Mutating a nanobody against a GYD domain protein

The starting design is a nanobody modelled against a helix and the neighbouring strands of a GYD domain-containing protein from Burkholderiaceae.

Target sequence: MPEFILMTRLSPEALRSPVNAEAHEERALERIARACPGVEWKHSYAMLGQYDFLDIFSAPDLQTAMRVSALMRTLGRAHSEVWPAIPRKDFHTIIAAMS

Starting nanobody: EVQLVESGGGVVQPGGSLRLSCAASGFNFQLTRMYWYRQAAGIERELIASIFADTDIYYVDSVKGRFTISRDNSENTMYLQMNSLRAEDTGLYYCARRSFDDDDDDDDVNNYYVYWGQGTLVTVSS

In silico complex, binder last:
């Protein structure tokens, strides 16, 4: 099943009220659990830098992964991006097919 | 349907240990923040611990260092390891999850429903 990286950044408003930010995140995750069938959460990290959270999840297709990001951006009250990813070893197979 | 079933309660002497379990079904357990509450006689239910994604863990100060929350997503089960039990830990222990209204009123972040188990009784007595 394809894997995706979800990068999330809290808004300045969310940082002023961490309790509300946690509630919005919990609401978004609960909706993702219902609206995004087949999603499996693999890893979750808090980060230093431009983004506050890095999550790795698998989803059956791109539309489902996009819905995850959209729900975080709306119900989660946070900026998010979703990037498709493959294991680095599989990248060599793609390069070999170019020749 | 959502089902939460607590187990592992019992009678134990002060300083003893118990491990509580919460078996969950009817929802995506992995993506759900799970909670432990306790209720002593004559007191409202008190949040004591919560967990999301194995690493986002909260404890109330009265149980820090003595209680450990964990989860096994492959078994849809949450645990509470309780060590160094005290008489004041006596009470009914509930596992819980939250569910949110689909309305888009974002100013009311406390607008949620709590699903409760039936609870498991912990008695700490000498």

Residues are numbered sequentially along each chain, not by an antibody scheme. The nanobody's CDR1 loop lies over target Ala33, Glu40 and Trp41, and CDR2 touches target Leu29. The long, aspartate-rich CDR3 follows the target's charged helix past Glu26, Arg27, Glu30, Arg31 and Arg34. All structures and binding effects here are computed predictions, presumably sensible but never measured.

1. What does Thr55Gly do in CDR2, where the threonine only grazes target Ser44? Predicted affinity decreases sharply, and the starting design remains the parent. The variant cannot be placed reliably on the target. So faint a contact does not explain the loss, though glycine may make the loop too flexible.

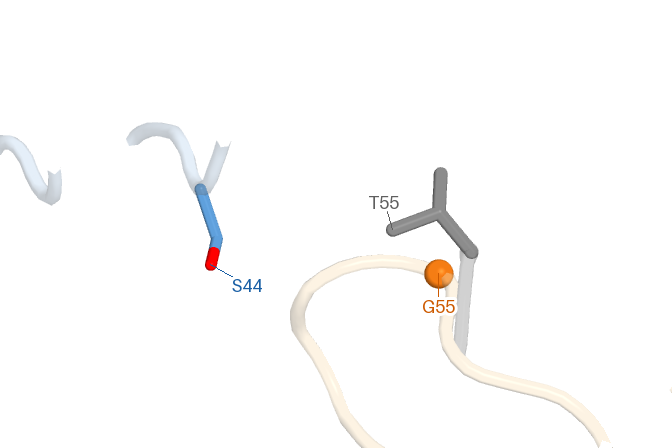
Thr55Gly near target Ser44, with the variant laid onto the parent's pose, the old side chain in gray, the new residue in orange and the target in blue. Only one of the repeated predictions is pictured each time, with dashes for its possible hydrogen bonds; the description keeps to bonds found in a majority of the models.

2. How does Leu31Met fare in CDR1, where the leucine rests against target Ala33 and Trp41? It is predicted to boost binding, and this variant becomes the parent. Methionine keeps both contacts and reaches target Ile32, probably because its longer, unbranched chain fits further between helix and strand. Binder Phe52 also gains contact with target Trp41, while binder Asp103 loses a backbone hydrogen bond to target Arg27.

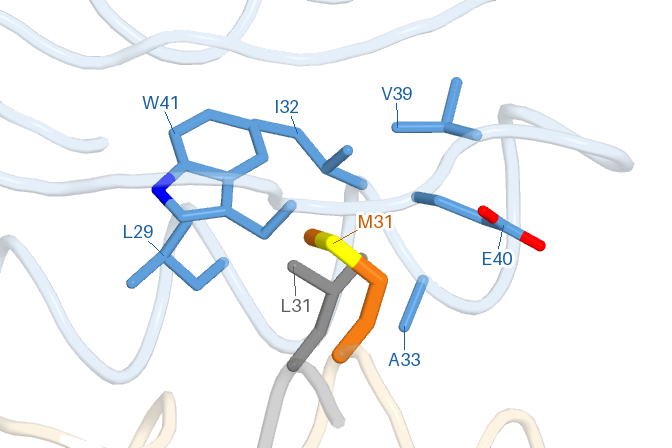
Leu31Met among target Leu29, Ile32, Ala33 and Trp41.

3. What comes of Asp106Glu in CDR3? The parent's aspartate forms salt bridges with target Arg27 and Arg77, and its backbone hydrogen-bonds to target His24. Predicted affinity is about the same, so the parent stays. Glutamate retains only the pairing with Arg77, which suggests that the other interactions add little here.

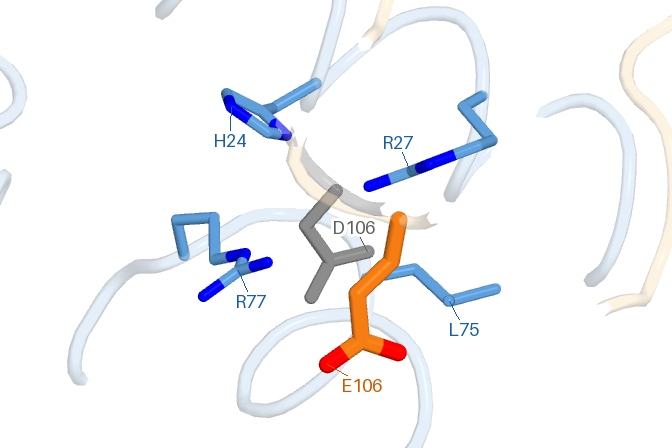
Asp106Glu with target His24, Arg27, Leu75 and Arg77.

4. Does Asp104Phe matter, at a CDR3 position that just brushes target Arg27? Expected binding is essentially unchanged, and the mutation is not kept. The ring settles against target Thr74 and Leu75, but this added nonpolar contact may be too peripheral to count.

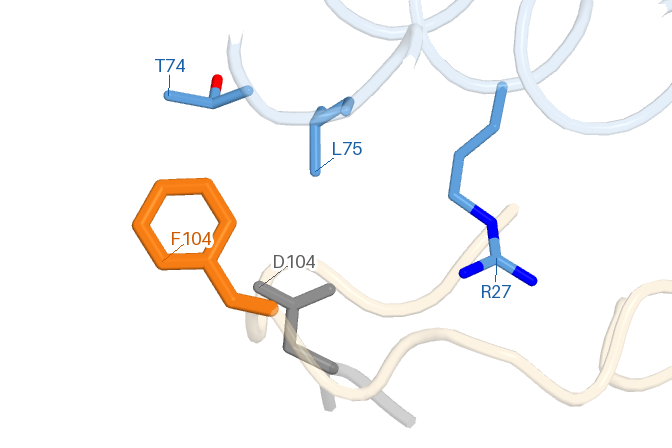
Asp104Phe with target Arg27, Thr74 and Leu75.

5. What about Asp104Pro, replacing the same aspartate at the fringe of target Arg27? Predicted affinity holds level, and the parent is retained. The proline backbone hydrogen-bonds to target Arg77, and that of binder Asp106 to target Arg27. However, binder Asp102 now sits near target Glu30, and repulsion between these acids may cancel the gains.

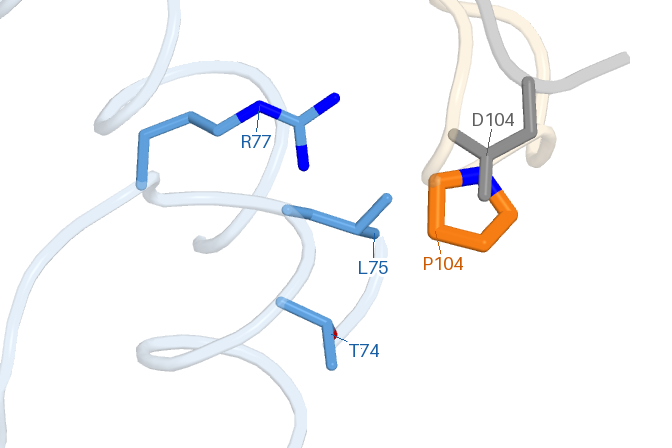
Asp104Pro with target Thr74, Leu75 and Arg77, the parent laid onto the new pose.

6. How does Phe52Met affect CDR2, whose phenylalanine lies against target Leu29 and Trp41? The variant is expected to be a weaker binder and is dropped. Methionine touches the same residues, and new contacts appear nearby, but binder Gln30 loses its hydrogen bond to the target Trp41 backbone and binder Arg33 leaves target Glu26. A rigid ring may support this hydrophobic patch better than a flexible chain.

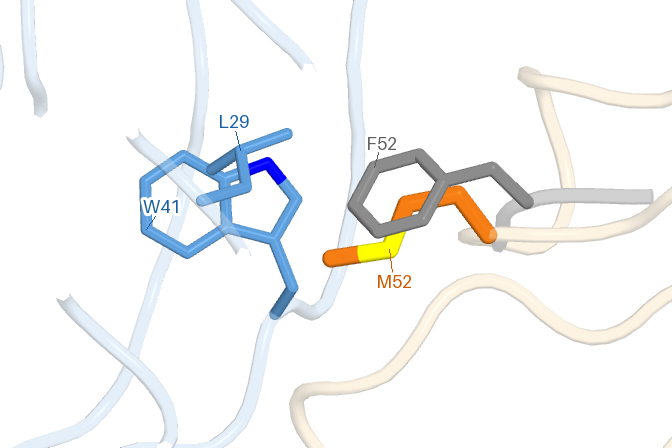
Phe52Met beside target Leu29 and Trp41.

7. What happens with Asp106Tyr, at the aspartate that engages target His24, Arg27 and Arg77? Predicted binding hardly shifts, and the parent stands. Tyrosine makes only glancing contact with Arg27, and the salt bridges are gone. Exposed charge pairs compete with water, which may be why these seem dispensable.

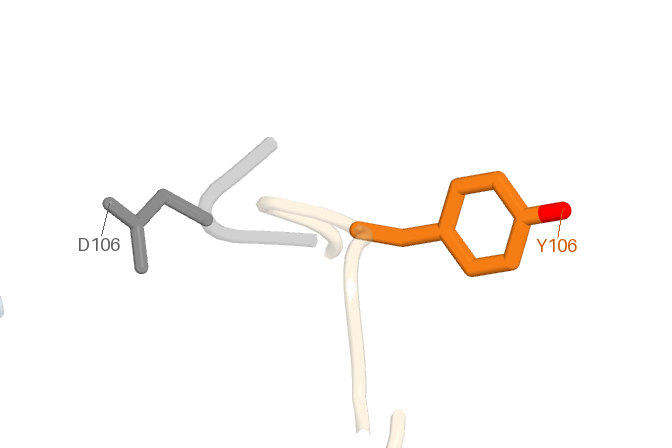
Asp106Tyr, with the parent laid onto the new pose and no target residue close enough to draw.

8. What is the effect of Met31Val, where the methionine nestles among target Ile32, Ala33 and Trp41? Predicted affinity decreases steeply, so methionine stays. No dependable pose emerges from which to read new contacts. Valine is short and branches next to the backbone, so it probably cannot fill the space that leucine reaches and methionine fills more fully.

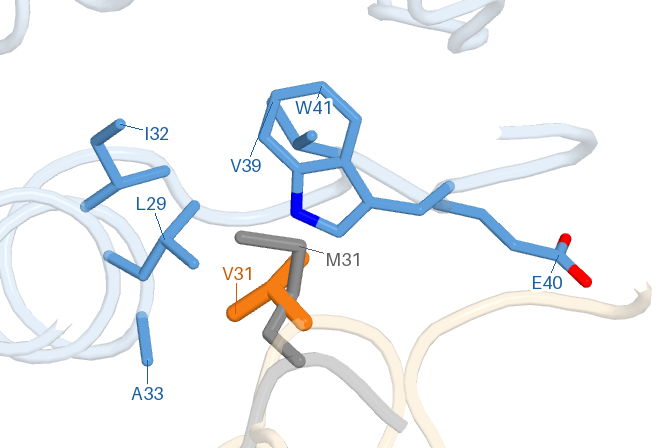
Met31Val among target Leu29, Ile32, Ala33 and Trp41.

9. How does Phe100Trp play out in CDR3, where the ring lies across target Glu26, Arg27 and Glu30? Predicted affinity increases, and the mutation joins Leu31Met in the parent. Tryptophan keeps those contacts and its backbone hydrogen-bonds to target Arg34. Further hydrogen bonds link binder Ser99 to target Glu30 and the binder Asp106 backbone to target Arg27. The broader ring plausibly covers more of the carbon stems of these charged side chains and helps seat the loop.

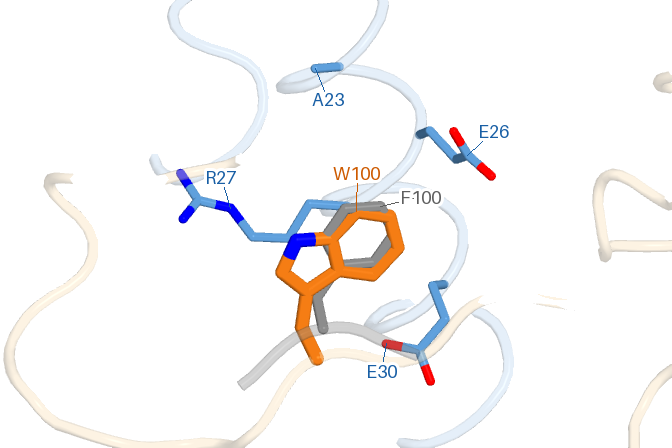
Phe100Trp against target Ala23, Glu26, Arg27 and Glu30.

10. What does Gln30Phe do in CDR1, where the glutamine touches target Glu40 and Trp41 and hydrogen-bonds to the Trp41 backbone? It is predicted to diminish binding and is set aside. Phenylalanine touches both residues, but the hydrogen bond disappears. The likely lesson is that this stretch of target backbone needs a polar partner.

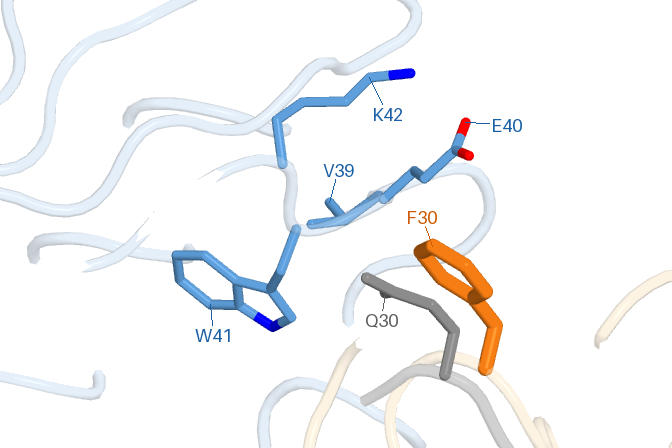
Gln30Phe alongside target Val39, Glu40, Trp41 and Lys42.

11. Where does Trp100Tyr lead, given that the tryptophan covers target Glu26, Arg27 and Glu30 and bonds through its backbone to Arg34? A weaker binder is expected, and tryptophan is retained. Tyrosine covers the same residues and hydrogen-bonds to Glu26, but the Arg34 bond goes, and binder Arg33 and Tyr35 no longer press against target Glu26. A hydroxyl apparently cannot make up for the smaller ring.

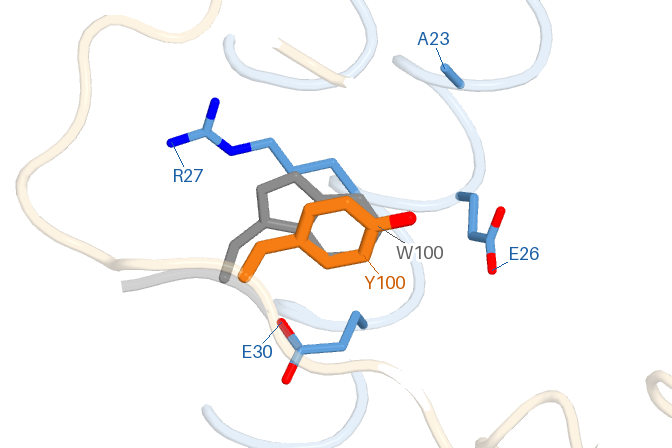
Trp100Tyr against target Ala23, Glu26, Arg27 and Glu30.

12. What follows from Asp102Tyr, at a CDR3 aspartate salt-bridged to target Arg31 and Arg34? Predicted affinity decreases, leaving the parent in place. Tyrosine lies against target Glu30, Arg31 and Arg34, hydrogen-bonding to Glu30 and the Arg31 backbone. These contacts seem to be worth less than a negative charge beside the arginines.

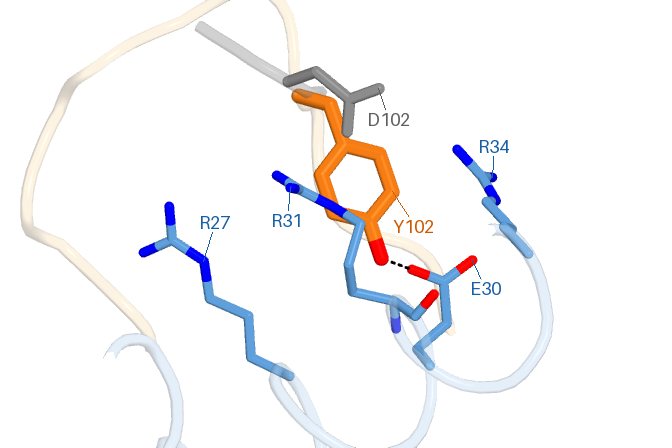
Asp102Tyr with target Arg27, Glu30, Arg31 and Arg34.

13. How does Asn28Leu turn out in CDR1, where the asparagine only skims target Ala33 and Val39? The variant is expected to be a much weaker binder and is discarded. Its placement on the target is uncertain, and the parent's light contacts do not account for the drop. Asparagine may help shape the loop in a way that leucine cannot.

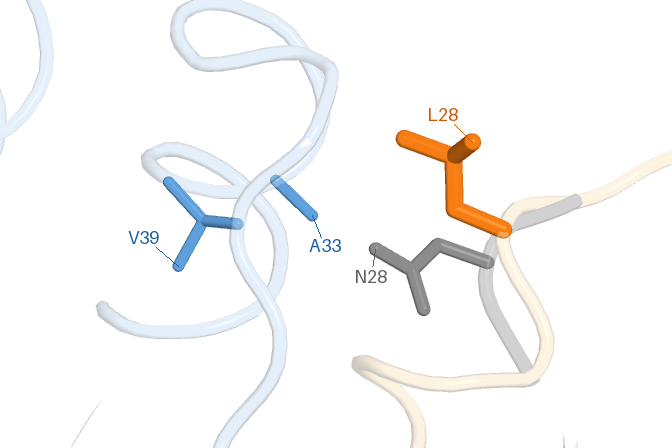
Asn28Leu near target Ala33 and Val39.

14. What about Gln30Ser, at the glutamine that meets target Glu40 and Trp41 and bonds to the latter's backbone? Predicted affinity increases greatly, making this variant the parent. Serine preserves those interactions with a shorter side chain, which may let the nanobody sit closer. Binder Asp54 now touches and hydrogen-bonds to target His43, and binder Trp100 trades its packing against target Glu30 for a backbone hydrogen bond. Binder Asp102 gives up its salt bridge to target Arg31.

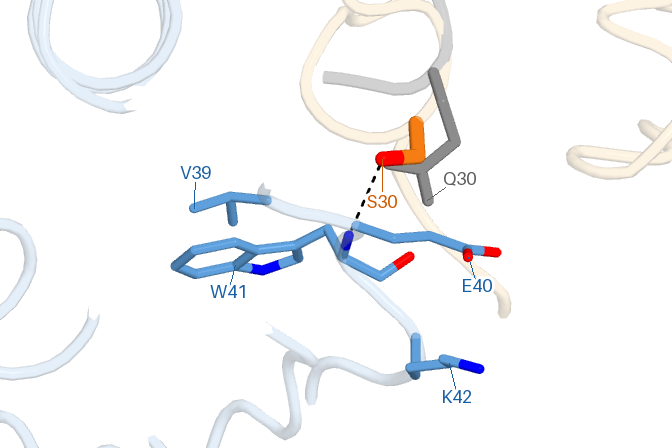
Gln30Ser alongside target Val39, Glu40, Trp41 and Lys42.

15. Does Asp101Gln make a difference in CDR3, where the aspartate's backbone hydrogen-bonds to target Arg31? Predicted affinity stays much the same, and the mutation is not carried forward. Glutamine has only marginal contact with target Arg31 and Arg34, so neither the old bond nor the charge appears to contribute much.

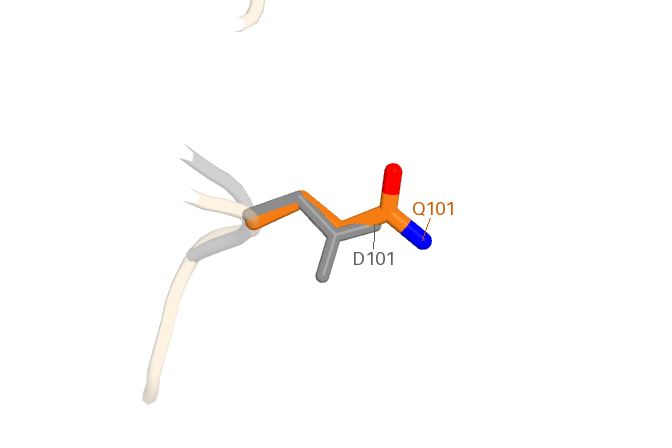
Asp101Gln, with no target residue near enough to be shown.

16. What does Trp100Phe do in the current parent, whose tryptophan rests on target Glu26 and Arg27 and bonds through its backbone to Glu30 and Arg34? It is predicted to diminish binding, so tryptophan remains. Phenylalanine keeps all of these but the Arg34 bond. That bond is also missing with tyrosine, suggesting that the larger ring positions the backbone to make it.

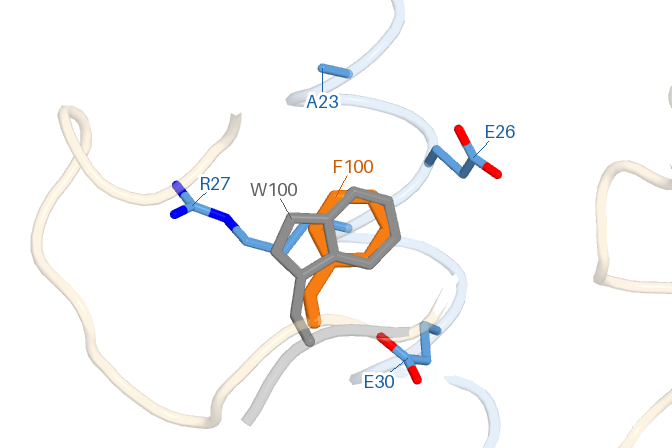
Trp100Phe against target Ala23, Glu26, Arg27 and Glu30.

The best design overall is variant 14, Gln30Ser + Leu31Met + Phe100Trp. Its interface is modelled with confidence, and it is expected to be a far stronger binder than the starting nanobody.

Final sequence: EVQLVESGGGVVQPGGSLRLSCAASGFNFSMTRMYWYRQAAGIERELIASIFADTDIYYVDSVKGRFTISRDNSENTMYLQMNSLRAEDTGLYYCARRSWDDDDDDDDVNNYYVYWGQGTLVTVSS

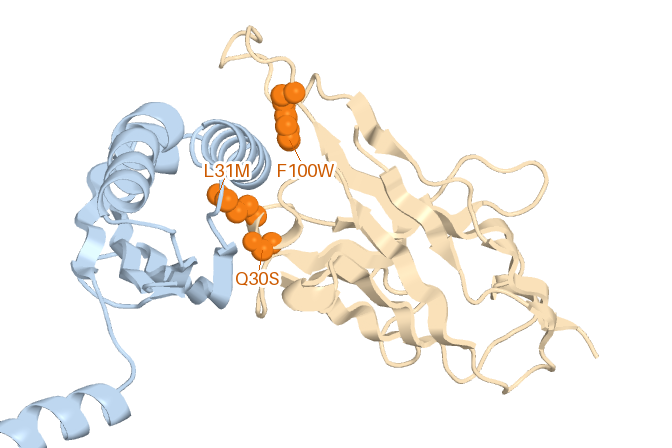
The whole final complex, with the target in pale blue, the binder in pale orange and the side chains of Gln30Ser + Leu31Met + Phe100Trp as orange spheres.

What does this target want from a binder? At the hydrophobic patch formed by target Leu29, Ile32, Ala33 and Trp41, the predictions favor a long, unbranched methionine at binder position 31 and an aromatic ring at 52. Beside them, position 30 does best with a small polar residue that hydrogen-bonds to the target's strand backbone.

Along the helix, they favor tryptophan at binder position 100, lying over target Glu26 and Arg27, and an acid at 102 facing target Arg34. Binder Tyr35 and Arg97 pair with target Glu26 and Glu30, respectively, in both the starting and final models, though no variant tests them.

The predictions argue against valine at binder position 31, smaller rings at 100, and aromatic replacements at 30 or 102. They also warn against glycine at 55 and leucine at 28, even though the residues replaced make little contact. The substitutions tried at binder positions 101, 104 and 106 leave predicted affinity about level, so a contact seen in a model is not always one that matters.